# Recognizing an Acid on a Strand: A Nanobody against GroES

A glutamate on a β-strand of the co-chaperonin GroES, from a Chloroflexota bacterium, anchors this study. Its side chain is negatively charged, yet its strand neighbors include greasy residues, so a binder has to satisfy charge and hydrophobic surface side by side. The binder is a nanobody, numbered sequentially along the chain shown. The structures and binding effects described here are all computed; plausible as they may be, none has been measured.

Target sequence: MATELKPLNDRIVIKPLQQEQVLSSGIVIPDSAKEKPQQGEVIAIGPGKRDDDGNRVPLDIEMGDRILYKKYTGQEIQIDNEDLIVLEEREVLAKLIV

Starting nanobody: EVQLVESGGGLVQPGGSLRLSCAASGSIGRILTQAWYRQAPGKGRELVAGITSGGSTYYADSVKGRFTISRDNAKNTLYLQMNSLRPEDTAVYYCAFHIAGSDGRSFVYYWGQGTLVTVSS

Here is the predicted structure of the unmutated complex.
Amino acid sequence: MATELKPLNDRIVIKPLQQEQVLSSGIVIPDSAKEKPQQGEVIAIGPGKRDDDGNRVPLDIEMGDRILYKKYTGQEIQIDNEDLIVLEEREVLAKLIV
Amino acid sequence: EVQLVESGGGLVQPGGSLRLSCAASGSIGRILTQAWYRQAPGKGRELVAGITSGGSTYYADSVKGRFTISRDNAKNTLYLQMNSLRPEDTAVYYCAFHIAGSDGRSFVYYWGQGTLVTVSS
């Protein structure tokens, strides 16, 4: 049994990895004063949003990228008992090189 | 087209160990994430452990320090080493793979049939 999901425009689907608090890249994120960013792995990407001329603008995000995003951002969805998040490209804070 | 088969479940006493395996067969494209989930009777399915395409691992808080996820990419096999088992670990354990779709921008999600782990004295 298989489900396929194809995001539209500049949307991406990520698998959240909320169990880790310290980034592998060595970036230190203050834990007491601000919302802590979350990590996820990109498992689907859209074709890009259209510019004023109707051309697709490709995403800077690729399948398999590890990304940081702000907690409580995007749309939570559940597919086959798996919790996933749909984000727009602008809601991604950074890519992690891991 | 892709089949996942779990094995290694069984009955074990508290404090014991088990090693689960999940073998993938068929037309296996690019694997993105691989994970183990579990479902206890009357409860929802929950994430136990996962491994990203790049090899980073992550665990549910309830199993950190006791369970270890690993894989053998040459055999398309995912493993879960479960140590210091507790009665609350009793569940059916499922493996799941996200595999990239043919257009390279989507995923197809595959699940195994599950293997029962019972931890009781």

The glutamate is E82 of the target. In the starting model, binder residues Y37, H98 and Y109 all hydrogen-bond to it. Nearby, the third loop (CDR3) runs along target strand residues T3 to L5 and I43 to I45, while CDR1 and CDR2 reach E41, L17 and M63. This start is the first working design.

## Y59K and G101P

Y59, in CDR2, has no steady contact with the target. G101, in CDR3, only grazes target residue E4. The double mutant exchanges the first for a positively charged lysine and the second for a rigid proline.

Predicted binding is reduced, and the working design stands. Neither new residue settles into a reliable position. Proline may restrict a loop that needs glycine's freedom, but the two substitutions are not separated.

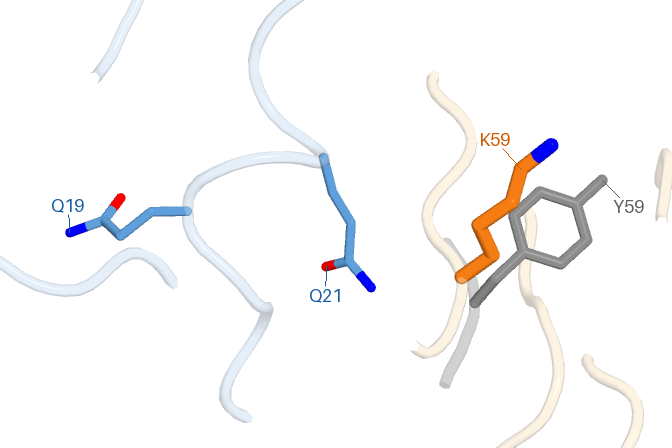
Y59K in close-up, with the old side chain gray, the new one orange and target residues Q19 and Q21 blue. Throughout, dashed lines are the polar contacts of just the one model drawn; the text counts only contacts that most of the models share.

## S53R, F107Y and Y109K

S53, in CDR2, hydrogen-bonds to target E41 through both its backbone and its side chain. In CDR3, F107 lies against L5, I43, A44 and L84, and Y109 pairs its backbone with T3 while its ring reaches D80 and E82. This mutant brings in arginine, tyrosine and lysine, respectively.

The working design is kept, because predicted binding is reduced. The model gives no dependable placement for the new side chains. One possible cause is the hydroxyl that F107Y adds against a hydrophobic surface, though any of the three could be responsible.

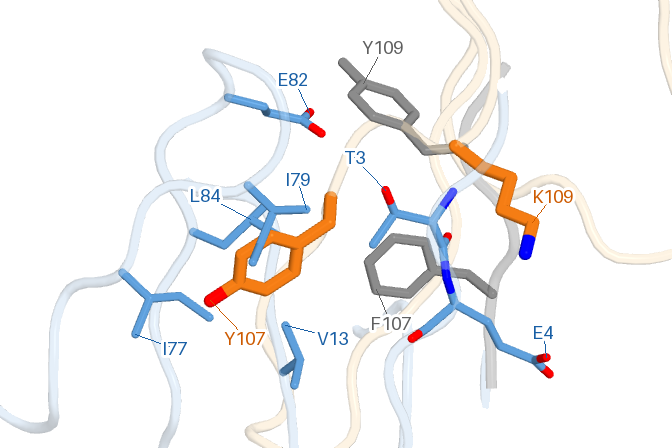
F107Y and Y109K laid onto the earlier design's pose, near target residues T3, E4, V13, I77, I79, E82 and L84.

## A100L

A100 is a small CDR3 residue just within reach of M63 on a target loop. Leucine offers more hydrophobic surface to that methionine.

Even so, predicted binding is reduced and the working design is unchanged. Where the leucine sits remains uncertain. Its extra bulk may simply be hard to accommodate.

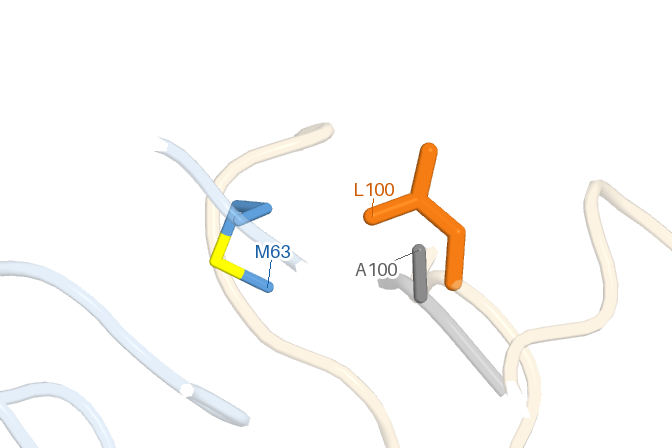
A100L in close-up beside target residue M63.

## V108Q

V108, in CDR3, rests against target residues A2 and E4, one small and hydrophobic, the other charged. The substitution trades a greasy side chain for a longer, polar one.

Predicted binding is essentially unchanged, so the mutant is not carried forward. The glutamine's position is unresolved. With such mixed neighbors, this spot perhaps has no strong preference between the two.

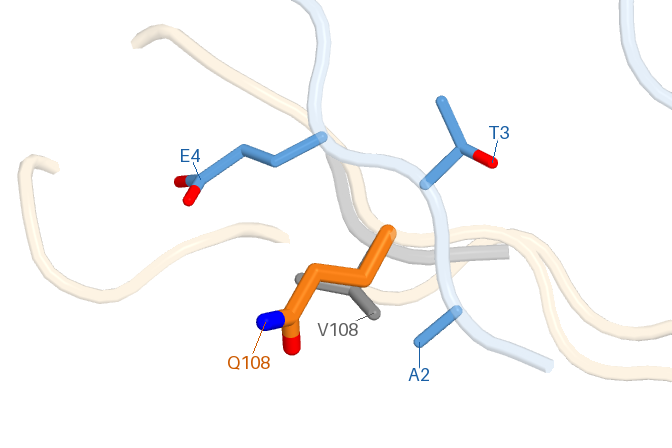
V108Q in close-up, with target residues A2, T3 and E4.

## Y58W

Y58, in CDR2, packs against L17 on a target loop. Tryptophan keeps the aromatic character but is larger and has no hydroxyl.

The result is reduced predicted binding, and the working design stays. The indole has no well-defined place in the model. Its greater size may suit this spot poorly.

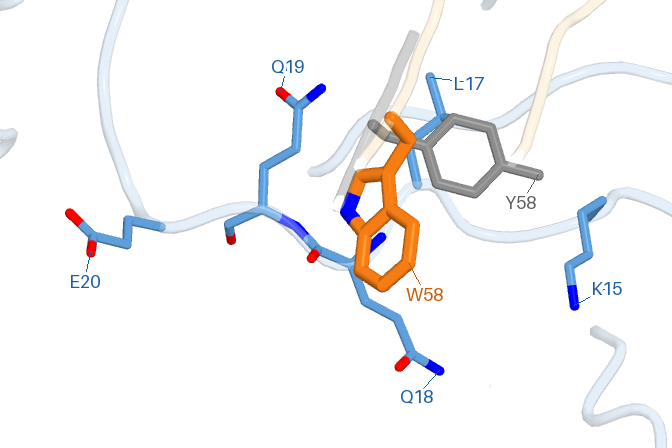
Y58W in close-up, with target residues K15, L17, Q18, Q19 and E20.

## Y58H and R105M

Here Y58 becomes histidine, a smaller ring. In CDR3, R105, which pairs its backbone with I45 and packs on I45 and P47, becomes methionine, which is uncharged.

Predicted binding is again reduced, and neither substitution is kept. Both new side chains are poorly defined. Histidine offers less surface to L17 than tyrosine does, which may contribute, but the effect of R105M cannot be told apart.

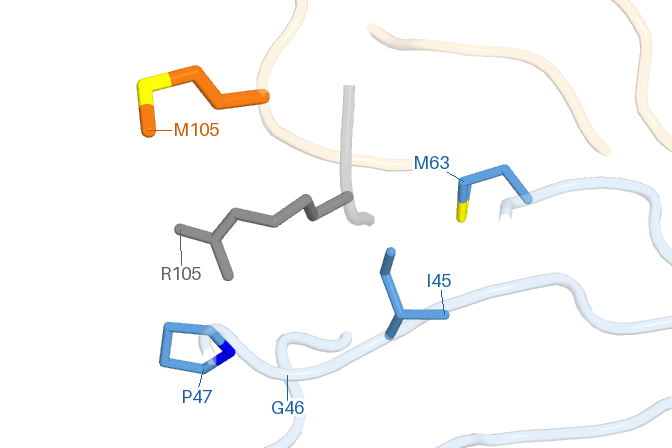
R105M laid onto the earlier design's pose, near target residues I45, G46, P47 and M63.

## A100F and Y109H

This mutant places a large phenylalanine at A100, beside M63, and a histidine at Y109, whose ring contacts D80 and E82 and whose backbone pairs with T3.

The working design survives this comparison too: predicted binding is reduced. No trustworthy contacts emerge for either residue. Bulk at position 100 is a plausible culprit, since A100L alone also lowers the prediction, but Y109H may share the blame.

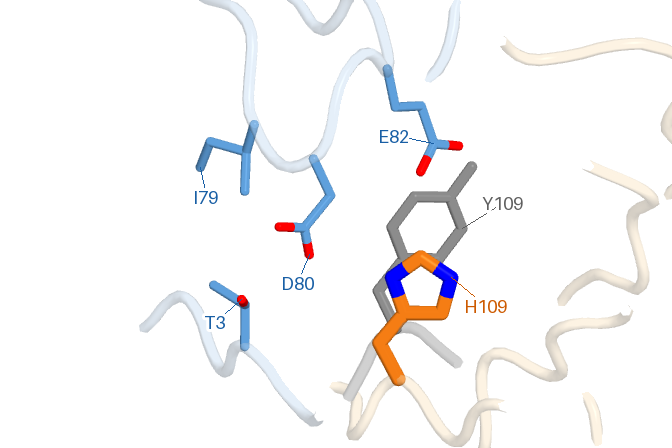
Y109H in close-up, with target residues T3, I79, D80 and E82.

## R105Y

R105 returns, this time alone. Tyrosine replaces its long, charged side chain with an aromatic ring facing I45 and P47.

Predicted binding is reduced, so arginine stays in the working design. The model does not place the tyrosine with confidence. The arginine's known contacts are backbone pairing and packing, neither of which needs a charge, so they do not explain the loss.

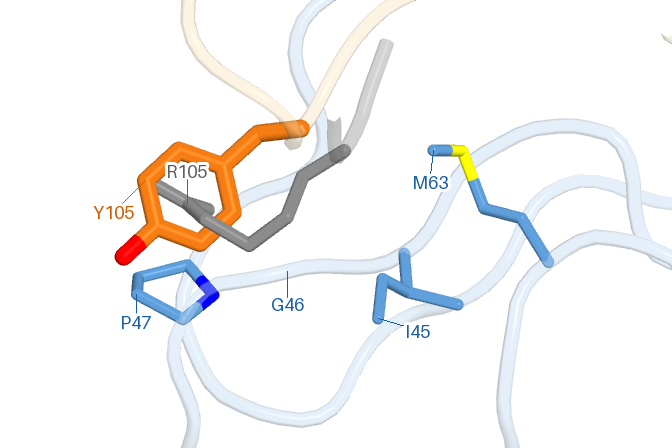
R105Y in close-up, with target residues I45, G46, P47 and M63.

## S106Q

S106, in CDR3, hydrogen-bonds to target E4 and packs against E4 and K6. Glutamine can also hydrogen-bond, but it is considerably longer.

Predicted binding is reduced, and the serine is retained. The glutamine's pose is unsettled. A short side chain may fit this close contact better than a long one.

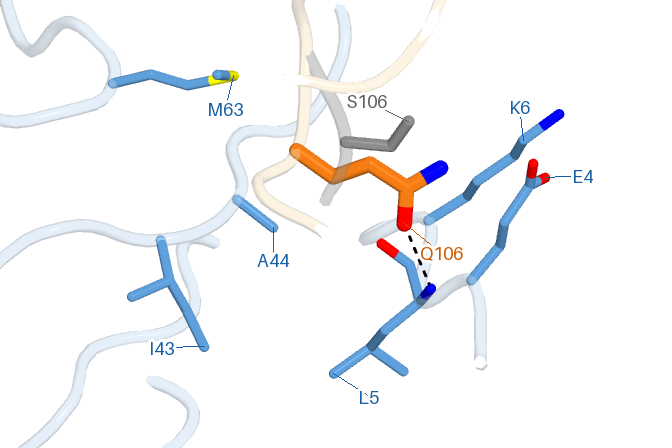
S106Q in close-up, with target residues E4, L5, K6, I43, A44 and M63.

## T52K, Y59R and F107G

T52, in CDR2, makes slight contact with L17 and E41, and Y59 still has no steady partner. F107 covers L5, I43, A44 and L84. The substitutions put positive charges at the first two positions and remove the side chain at the third.

With predicted binding reduced, the working design is unaltered. None of the new residues is reliably placed. Glycine gives up the whole hydrophobic face of F107, a likely but unisolated cause.

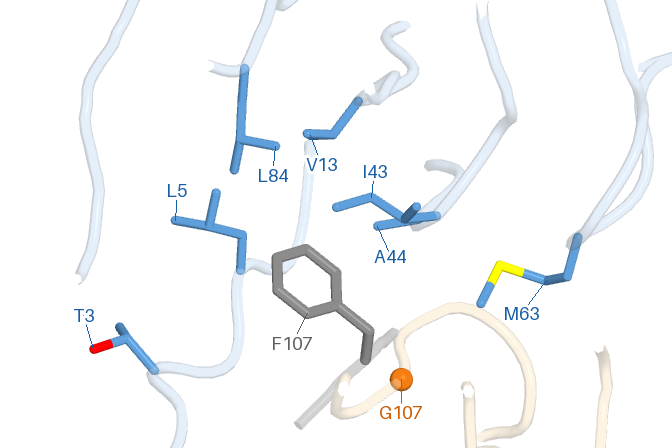
F107G in close-up, with target residues T3, L5, V13, I43, A44, M63 and L84.

## T33I, H98K and Y110W

T33, in CDR1, packs against E41. H98, in CDR3, touches I43 and hydrogen-bonds to E82. Y110, also in CDR3, sits on A2. They become isoleucine, lysine and tryptophan.

Predicted binding is improved, and this mutant becomes the working design. K98 forms a salt bridge with E82, I33 now packs on K15 and I43, and W110 stays on A2. Elsewhere, Y37 gains a hydrogen bond to the backbone of D80, and the backbones of R45 and G54 gain hydrogen bonds to N81 and E41. Opposite charges meeting at E82 probably help, but no single substitution can claim the gain.

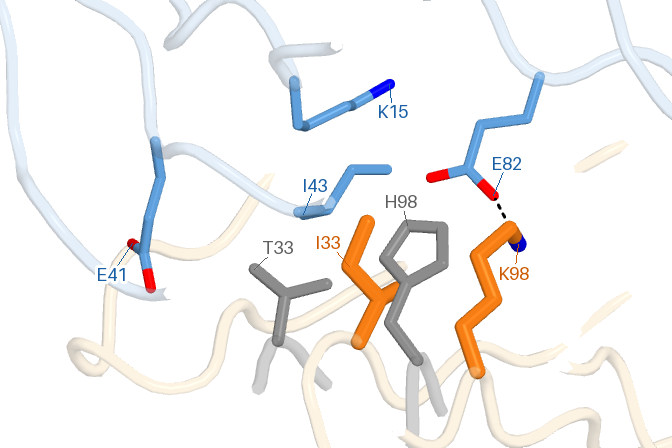
T33I and H98K in close-up, with target residues K15, E41, I43 and E82.

## R105Y and Y109K

On the new working design, R105 still pairs with I45 and packs on I45 and P47. Y109 still pairs with T3, but its ring now packs only on D80. The mutant combines tyrosine at 105 with lysine at 109.

Predicted binding is reduced, and neither substitution is carried forward. Y105 keeps the backbone pairing and packs on I45, G46 and P47, while K109 gains a salt bridge with D80 and A100 now packs on M63. However, R30 loses its packing on M63, Y37 its hydrogen bond to the D80 backbone, and S53 its backbone hydrogen bond to E41. These losses may outweigh the new salt bridge.

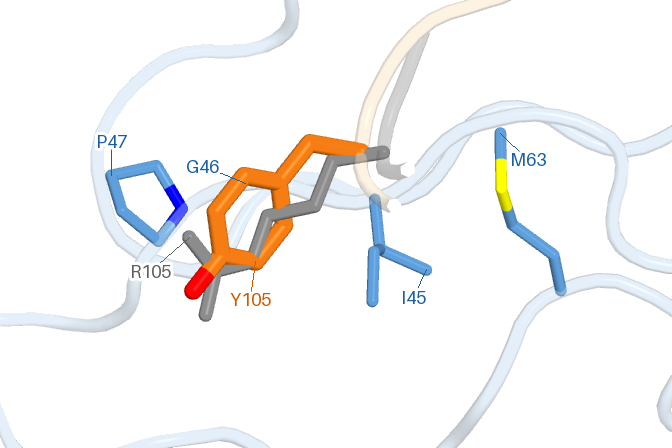
R105Y in close-up, with target residues I45, G46, P47 and M63.

## I33V, S106F and F107S

I33 packs on K15 and I43, S106 bonds to E4, and F107 pairs its backbone with L5 while its ring covers L5, I43 and A44. The mutant trims the isoleucine to valine, puts a large ring at 106 and leaves a small polar residue at 107.

Predicted binding is greatly reduced, so the working design remains. The three new side chains lack dependable positions. Moving the aromatic ring from 107 to its neighbor probably exposes the hydrophobic patch, although I33V is also in play.

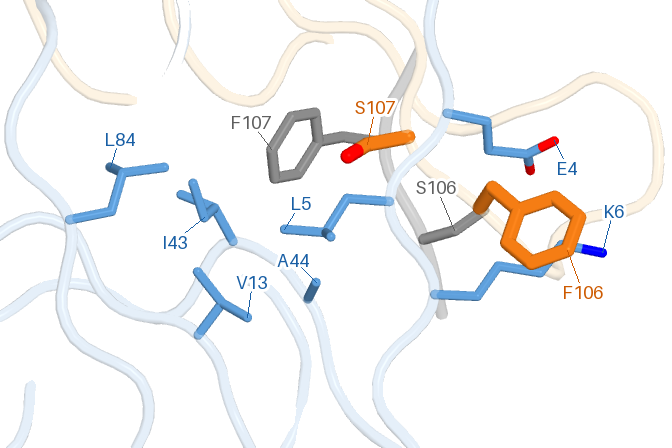
S106F and F107S laid onto the earlier design's pose, near target residues E4, L5, K6, V13, I43, A44 and L84.

## Y109G

Y109 pairs its backbone with T3 and rests its ring on D80. Glycine removes the side chain entirely.

Predicted binding is greatly improved, and G109 enters the working design. The backbone pairing with T3 remains, and S56 in CDR2 now packs on Q21. The ring therefore seems dispensable, but these contacts do not explain so large a gain.

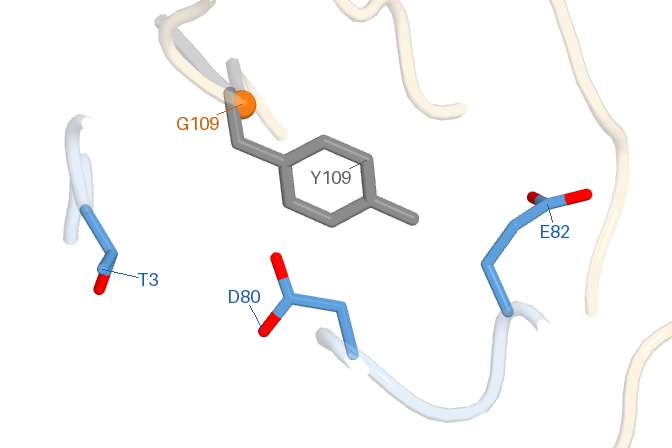
Y109G in close-up, with target residues T3, D80 and E82.

## A35N and S56Y

A35, in CDR1, lies just within reach of E82, and S56 packs on Q21. Asparagine brings a polar group to the first position; tyrosine brings an aromatic ring and a hydroxyl to the second.

Predicted binding is improved, and both substitutions join the working design. N35 hydrogen-bonds to E82, while Y56 packs on L17 and hydrogen-bonds to the backbone of Q18. Around them, Y37 exchanges contacts with N81 and E82 for packing on D80, L47 reaches E82, and Y58 leaves Q18. The added polar and aromatic contacts offer a reasonable explanation, shared between the two.

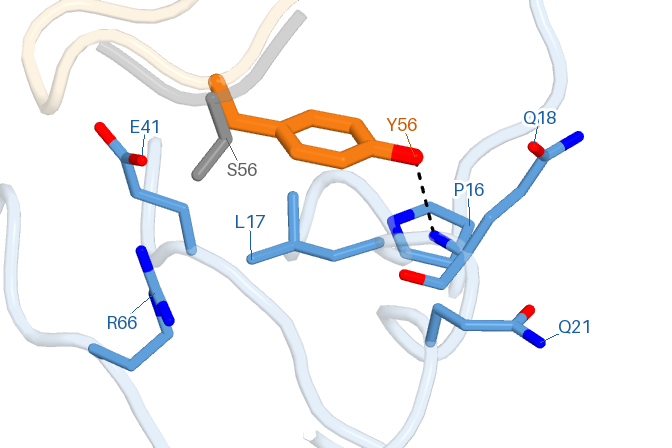
S56Y in close-up, with target residues P16, L17, Q18, Q21, E41 and R66.

## R30S, N35Y and T52I

R30, in CDR1, packs on M63 and hydrogen-bonds to its backbone. N35 hydrogen-bonds to E82, and T52 both packs on and hydrogen-bonds to E41. Serine, tyrosine and isoleucine take their places.

Predicted binding is greatly reduced, and the working design stands. S30 finds no steady partner. Y35 packs on E82 but hydrogen-bonds to the D80 backbone instead, and I52 packs on K15 and E41 without a hydrogen bond. Y37 and R45 also lose contacts with D80 and N81. Lost polar contacts are the likely reason, though their shares are unknown.

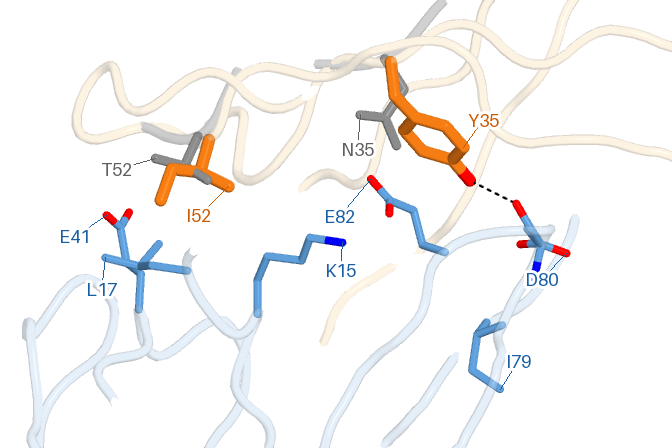
N35Y and T52I in close-up, with target residues K15, L17, E41, I79, D80 and E82.

## The final design

The best design overall is the A35N and S56Y mutant, which also carries T33I, H98K, Y110W and Y109G. Its predicted binding is greatly improved over the start.

Final nanobody: EVQLVESGGGLVQPGGSLRLSCAASGSIGRILIQNWYRQAPGKGRELVAGITSGGYTYYADSVKGRFTISRDNAKNTLYLQMNSLRPEDTAVYYCAFKIAGSDGRSFVGWWGQGTLVTVSS

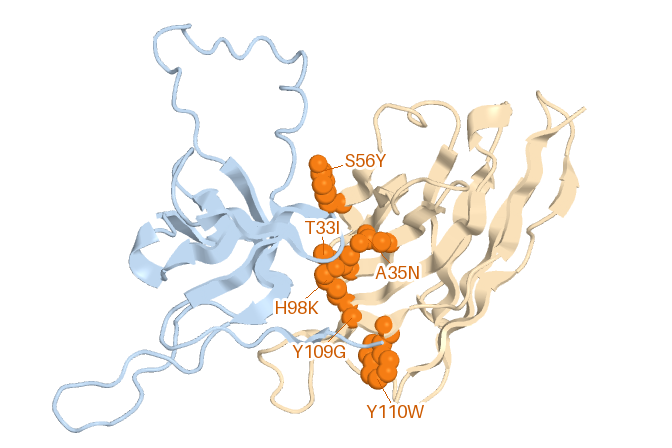
The whole final complex, with the target pale blue, the binder pale orange and the side chains that differ from the start shown as orange spheres.

## What this target wants from a binder

The predictions favor meeting target E82 with complementary polar chemistry: lysine at 98 and asparagine at 35, each supported only as part of a combination. E41 is served by S53, G54 and T52, with hydrogen bonds that seem worth keeping.

The hydrophobic patch of L5, I43, A44 and L84 appears to want phenylalanine at 107. Tyrosine, glycine and serine all accompany poorer predictions there, though never alone. Beside it, a small serine at 106 is favored over glutamine, and arginine at 105 over tyrosine, for reasons the contacts leave open.

At 109, the backbone pairing with T3 appears to be enough, and glycine is clearly favored over tyrosine. At the periphery, tyrosine suits 58 better than tryptophan and looks useful at 56 beside L17, while 108 tolerates either valine or glutamine.

The predictions advise against leucine at 100 and, less certainly, phenylalanine there. They also caution against giving up the polar contacts of R30, N35 and T52 together. One question stays open: binder D103 lies near target E4, a pairing of like charges that no mutant tests.